# Minibinder substitutions against a Haloarcula DUF7344 protein

The target is a DUF7344 domain-containing protein from Haloarcula.

Target sequence: MLKRLLSSGDEPEPPAVSVPFDALLDIAQSERRRQCLRTVNEHGRLELTDLAEVVAAAEVNTTRDQLQSQQRKRVYVSLYQTHIAKLDNTGLVRWSQTNGTVCATAETGPAVDALNDLADRTTGGDC

Starting binder sequence: SSAREILERLRRIIEEESKRYGPEGERFKEKFERYYEKLKNDIPKAIKLALYAVALIELYKAQQ

Co-folded model of the target and the binder:
């Protein structure tokens, strides 16, 4: 039953992630961390300031052009103080304080795929 | 209601499966319960959390 709930057709090979799965729960439960990880995966590399803009715009459902400076700043501080360190410590991203950049790693894609697959199954109707 | 019944079944699955993986399973269960306690009055969000937890357990099993 559990597998059928999680797989609704052809069963894909599960992504190979090497991080502890309680650390994955920490990421999965935080919408902001999930959005961070997705954005880094999409861009491969980006500055923390740009990441904060993308995340902030998504959270308030607006465009980056219409984002207010305080909204961006609050998200930037939160990423810098908390979320990037958690993602970096688990190897899901690589943070360079010198360059101010966040880079995807070999683990980023598989983790995003796993989290997106879970989100698709949890938002779709289940019979 | 039906949604609460689904949530309770998911919680039991998480507890039972987590027991099979020693200290790592216990840490996972404890972390899930802490997040669940913050969300238990928001059933849709609690179900989403529980489904993520179940799926992560399945991913862990597949990698053993």
């Amino acid at each position: 039953m559990l597998k059928r709930l999680l797989s609704s057709g052809d069963e894909p090979e599960p992504p190979a992630v090497s991080v502890p799965f309680d650390a994955l729960l920490d990421i999965a439960q935080s919408e902001r961390r999930r959005q961070c990880l997705r954005t880094v995966n999409e861009h491969g590399r980006l500055e923390l300031t740009d990441l904060a803009e993308v995340v902030a715009a998504a959270e308030v459902n607006t465009t980056r052009d219409q984002l207010q400076s305080q909204q961006r700043k609050r998200v930037y501080v939160s990423l810098y103080q908390t979320h990037i360190a958690k993602l970096d410590n688990t190897g899901l991203v690589r943070w360079s304080q010198t360059n101010g950049t966040v880079c995807a790693t070999a683990e980023t894609g598989p983790a995003v795929d796993a989290l997106n697959d879970l989100a698709d199954r949890t938002t779709g109707g289940d019979c | 209601s039906s949604a609460r019944e689904i949530l309770e079944r998911l919680r039991r699955i998480i507890e039972e499966e987590s027991k099979r993986y020693g200290p790592e399973g216990e840490r996972f269960k404890e972390k899930f319960e802490r997040y669940y306690e913050k969300l238990k009055n928001d059933i849709p969000k609690a179900i989403k959390l529980a489904l993520y937890a179940v799926a992560l357990i399945e991913l862990y099993k597949a990698q053993q």

All structures and binding outcomes here come from a model, and none has been measured.

## Mutant 1

What happens when the starting binder takes F to Y at position 28, Y to F at 35 and Y to F at 60?

The combination is predicted to be damaging. Originally, binder F28 lies against target F21, D22 and L25, binder Y60 meets target F21, and binder Y35 hydrogen-bonds to target D26. The mutant cannot be placed reliably, but losing that bond or burying a hydroxyl at 28 could be costly. The starting design remains the current lead.

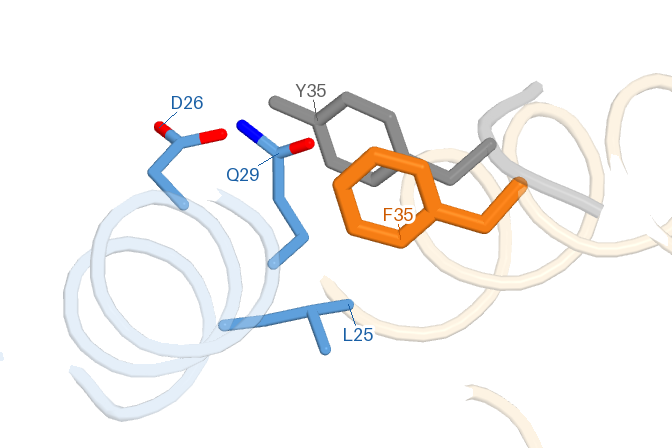
Y to F at 35, overlaid on the earlier pose, with the old side chain gray, the new one orange and target L25, D26 and Q29 blue. Each close-up shows one of several predicted models, with close polar atoms joined by dashes; only those that persist from model to model count as bonds in the text.

## Mutant 2

How does the binder fare with L to W at position 10, K to S at 31 and Q to N at 63?

It is less likely to bind, by the model, and its placement is uncertain. Binder K31 forms salt bridges with target D22 and D26, and binder Q63 hydrogen-bonds to the target's V17 backbone. Shorter side chains may not reach these partners.

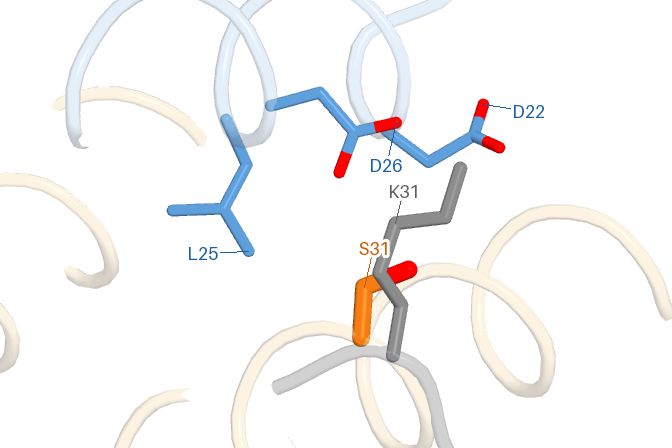
K to S at 31, with target D22, L25 and D26.

## Mutant 3

What follows from L to A at position 10, R to E at 27 and Y to L at 52?

The set is predicted to be deleterious, with no dependable pose. Binder Y52 rests on target A28 and L118, while binder R27 grazes target D22, which a glutamate might repel.

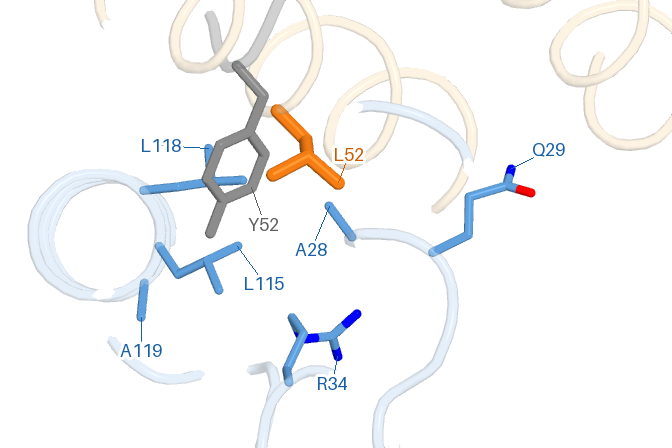
Y to L at 52, with target A28, R34 and L118.

## Mutant 4

What about E to R at position 33, Y to L at 52 and Y to M at 60?

This mutant is predicted to be advantageous and becomes the current lead. Binder L52 keeps target L118 and trades A28 for L25, plausibly a good hydrophobic match. Binder M60 still meets target F21, and position 33 stays off the interface. Binder R27 gains a salt bridge to target D22, and binder E24 a hydrogen bond to the target's F21 backbone. Mutant 3 also carries L52, so the accompanying substitutions evidently matter.

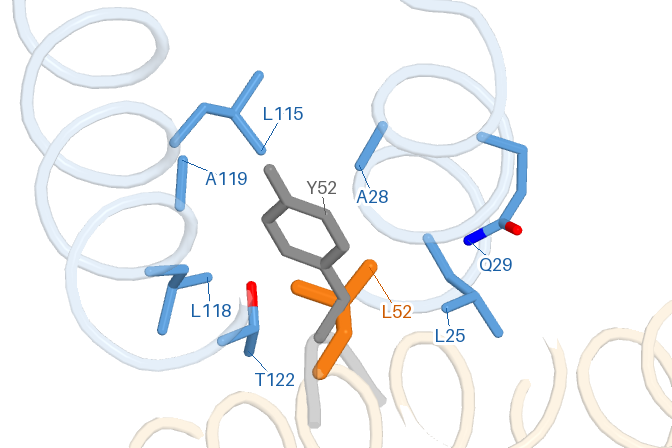
Y to L at 52, with target L25, A28 and L118.

## Mutant 5

What is the effect of F to H at position 28, F to Y at 32 and L to V at 56?

It is predicted to be severely damaging. Binder F28 and L56 both cover target F21 and L25, with L56 also reaching target L24 and L118. No trustworthy complex emerges, but polar histidine and shorter valine probably erode this hydrophobic cluster.

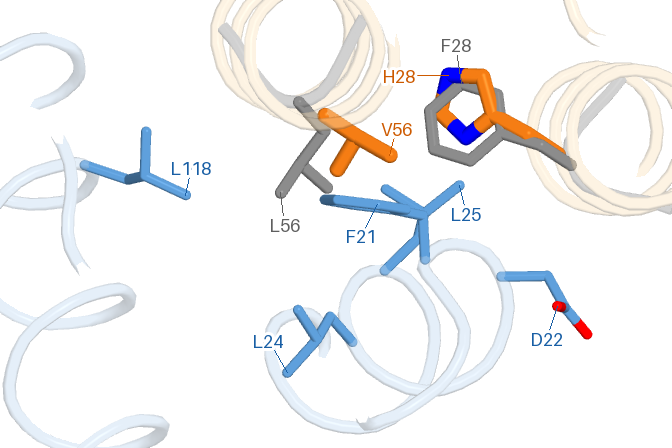
L to V at 56 and F to H at 28, overlaid on the earlier pose beside target F21, L24 and L25.

## Mutant 6

How do L to Y at position 49, L to Q at 51 and A to S at 55 play out?

They are predicted to be neutral and are not kept. Binder Y49 engages target L25 and Q29 more fully than leucine, Q51 adds target L118 to T122, and S55 retains target L118. Binder Y35 loses its hydrogen bond to target D26, perhaps offsetting those gains.

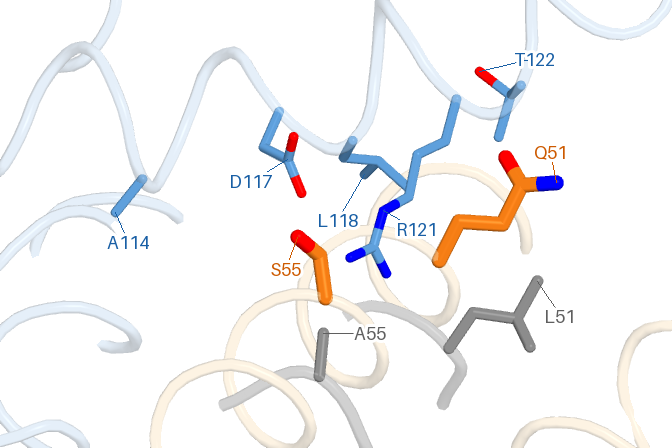
L to Q at 51 and A to S at 55, with target L118 and T122.

## Mutant 7

What comes of E to Q at position 24, Y to E at 35 and L to P at 56?

The mutant is far less likely to bind, by the model, and has no settled pose. Proline probably distorts helix 3 where binder L56 meets the hydrophobic patch, and glutamate at 35 would face the target's acidic D26.

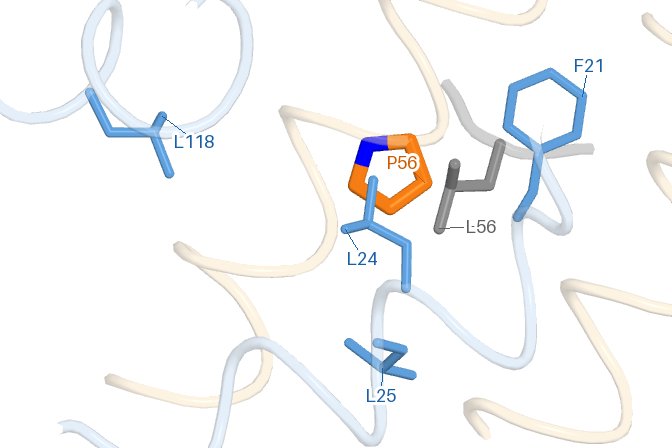
L to P at 56, with target F21, L24, L25 and L118.

## Mutant 8

How does the binder respond to F to A at position 28, K to A at 48 and M to L at 60?

These substitutions are predicted to be strongly deleterious, leaving the complex unresolved. Binder K48 has no persistent contact in the current lead, and position 60 stays hydrophobic, so the likeliest cause is stripping the F28 ring away from target F21 and L25.

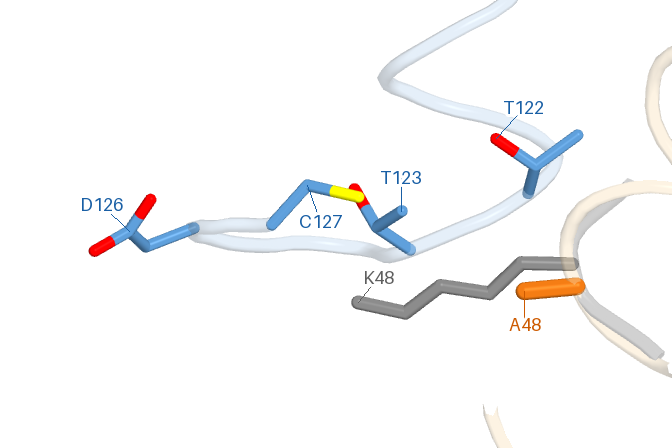
K to A at 48, overlaid on the earlier pose beside target T122 and D126.

## Mutant 9

What happens with F to Y at position 28, L to A at 49 and L to F at 56?

The trio is predicted to be highly damaging. Its contacts cannot be assigned, but an added hydroxyl at 28 and a bulky ring at 56 may crowd target F21 and L25, which both original residues touch.

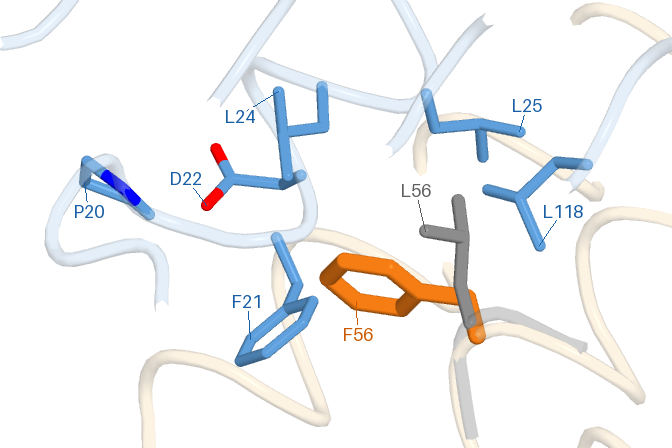
L to F at 56, overlaid on the earlier pose beside target F21, L24 and L25.

## Mutant 10

What do E to R at position 24, I to P at 43 and M to F at 60 do?

They make binding much less likely, by the model. Binder E24 and M60 both contact target F21, while I43 makes no lasting contact. Proline might disturb helix 3, but without a credible pose the cause stays open.

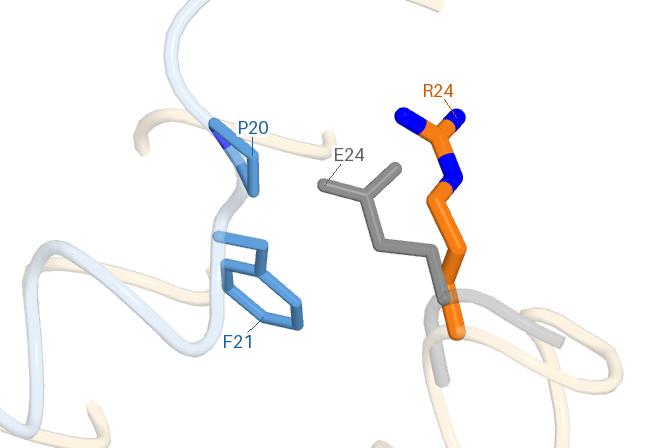
E to R at 24, with target P20 and F21.

## Mutant 11

How does the design fare with I to R at position 6, L to Q at 51 and L to V at 52?

The set is predicted to be beneficial, making this the current lead. Binder position 52 moves from target L25 and L118 to A28 and R34, position 51 moves from target T122 to L118, and position 6 remains outside the interface. Binder K48, L59 and Q63 gain contacts with target R34, V17 and A16, respectively. The smaller valine may let helix 3 settle better, though its contribution is not isolated.

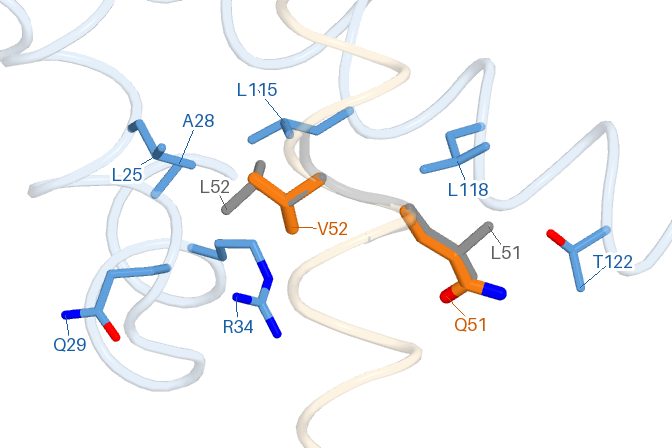
L to V at 52 and L to Q at 51, with the old binder overlaid on the new pose beside target A28, R34 and L118.

## Mutant 12

What results from F to N at position 28, Q to L at 51 and Q to I at 63?

The result is predicted to be severely deleterious, with no reliable placement. Asparagine probably cannot replace binder F28 against target F21 and L25, and isoleucine's side chain cannot hydrogen-bond to the target's V17 backbone as glutamine's can.

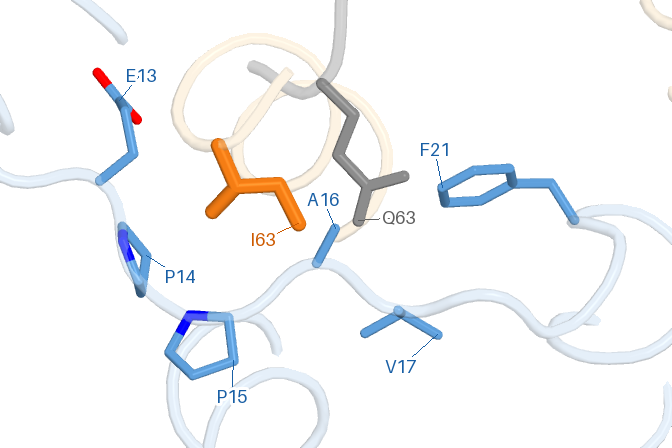
Q to I at 63, overlaid on the earlier pose beside target A16 and V17.

## Mutant 13

What about E to R at position 24, F to Y at 32 and L to S at 59?

This mutant is far less likely to bind, by the model, and its pose shifts. Binder R24 loses glutamate's hydrogen bond to the target's F21 backbone, while Y32 still only brushes target L25. Binder S59 keeps target F21 but gives up V17 and A114, suggesting that serine is too small here.

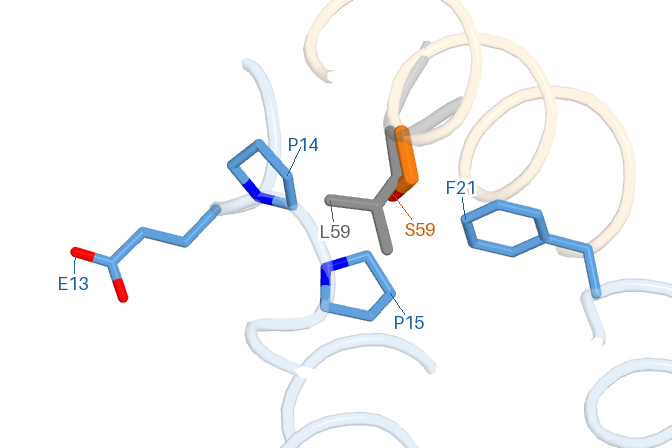
L to S at 59, with the old binder overlaid on the new pose beside target P14, P15 and F21.

## Mutant 14

What follows from I to L at position 47, L to R at 59 and M to F at 60?

The combination is predicted to be advantageous and is carried forward. Binder R59 keeps target F21 and A114, exchanges V17 for D113, and hydrogen-bonds to the target's P15 backbone. Arginine's long stem and charged tip plausibly suit this partly hydrophobic, partly acidic edge. Binder F60 retains target F21, and position 47 has no stable contact. Binder K31 regains its salt bridge to target D22.

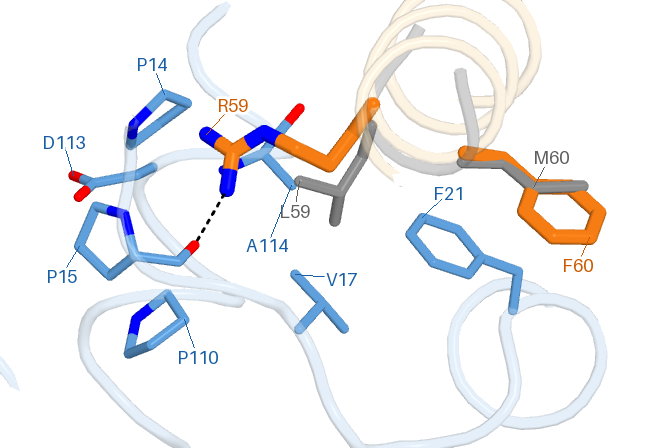
L to R at 59 and M to F at 60, with target P15, F21, D113 and A114.

## Mutant 15

How do R to F at position 27, A to R at 55 and L to I at 56 play out?

They are predicted to be very damaging, and no clear pose emerges. Phenylalanine cannot keep binder R27's salt bridge to target D22. Arginine may not fit where binder A55 skims target A114, and isoleucine's branching could upset packing at 56.

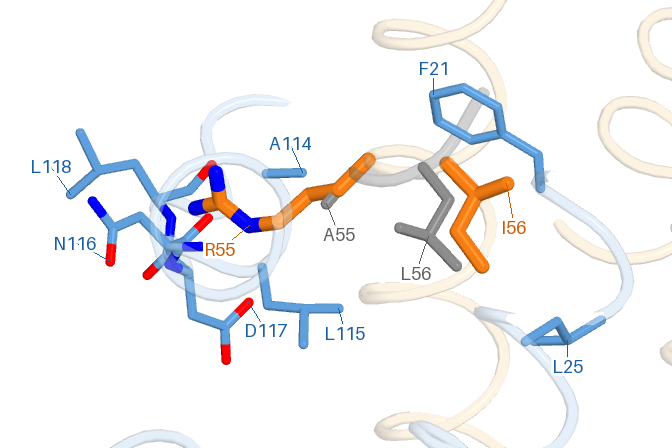
L to I at 56 and A to R at 55, overlaid on the earlier pose beside target F21, L25 and A114.

## Mutant 16

What is the effect of Y to L at position 35, L to A at 39 and K to T at 48?

It is predicted to be beneficial, and the mutant becomes the current lead. Binder L35 gives up the hydrogen bond to target D26 but lies against target L25 and Q29. Binder F32 and L49 also close onto L25, while position 39 stays off the interface. Binder T48 only grazes target R34, which lysine presses against. Better burial of L25 and less charge repulsion may both contribute.

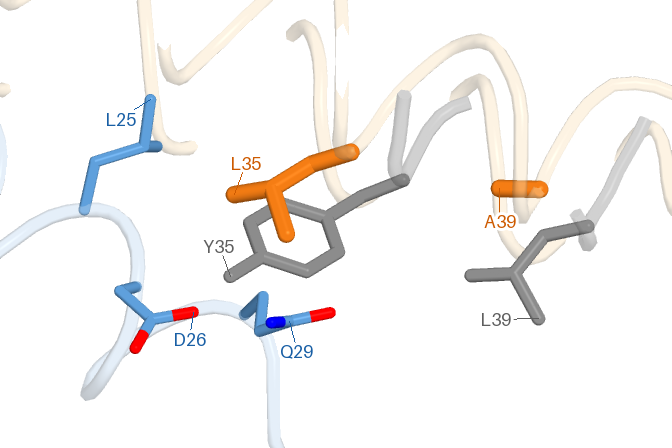
Y to L at 35 and L to A at 39, with target L25, D26 and Q29.

## Mutant 17

What comes of L to M at position 47, L to A at 56 and E to Q at 58?

The set is predicted to be strongly deleterious. The pose shifts, and binder A56 keeps target L24 but loses F21 and L25. Positions 47 and 58 have little or no target contact, so lost packing at 56 is the likeliest explanation.

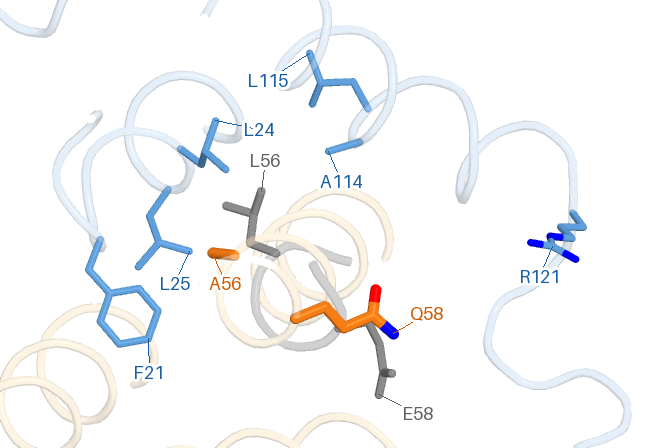
L to A at 56 and E to Q at 58, with target F21, L24, L25 and R121.

## Mutant 18

How does the binder respond to T to K at position 48, Q to L at 51 and F to Y at 60?

The substitutions are predicted to be tolerated, without gain, so the current lead stands. Binder L51 sits more fully on target L118, and Y60 retains target F21. Binder K48 returns a positive charge beside target R34, perhaps balanced by a salt bridge from binder K31 to target D26.

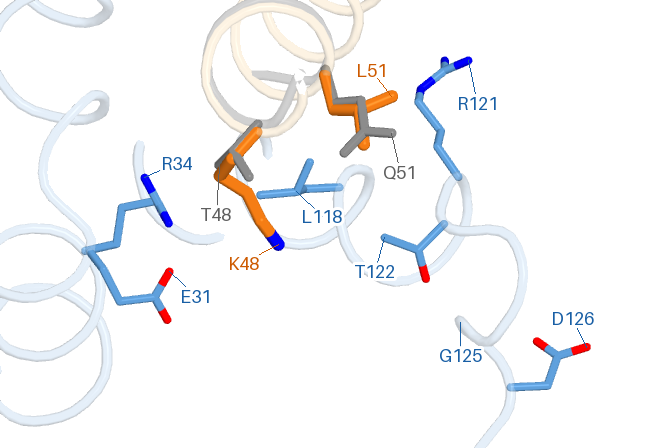
T to K at 48 and Q to L at 51, with target R34, L118 and T122.

## The overall best design

Mutant 16 is the best design and is far more likely to bind than the start, by the model.

Its sequence: SSARERLERLRRIIEEESKRYGPEGERFKEKFRRLYEKAKNDIPKALTLAQVAVALIERFKAQQ

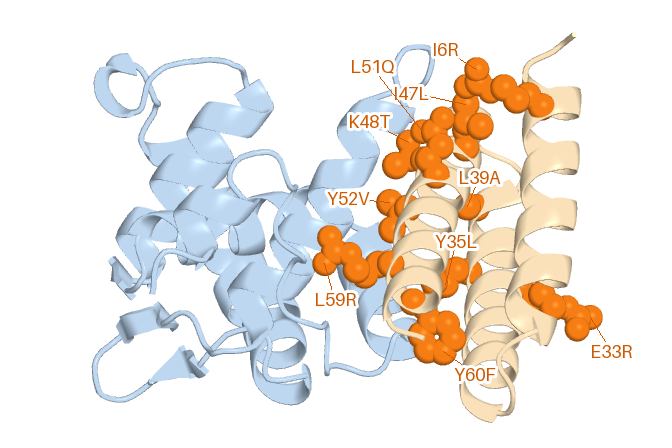
The final complex, with the target pale blue, the binder pale orange and side chains that differ from the start as orange spheres.

## What this target wants

The predictions favor hydrophobic cover for target F21, L24 and L25, centered on binder F28 and L56 and supported by F32, L35, L49 and F60. Position 60 accommodates several large side chains, and compact V52 fits beside target A28 and R34.

Around that core, they favor long polar side chains. Binder E24 and Q63 hydrogen-bond to the target backbone at F21 and V17, and binder R27 and K31 face the acidic patch of target D22 and D26. In the best design, binder R59 bonds to the target's D113 backbone and forms a salt bridge with D117.

Because substitutions always come in groups, individual effects remain inferences. Still, every mutant that alters F28 or L56 is predicted to fare worse. The predictions therefore favor keeping both, and avoiding proline in helix 3, new acidic residues facing target D22 or D26, and shortened side chains at binder positions 31, 59 and 63.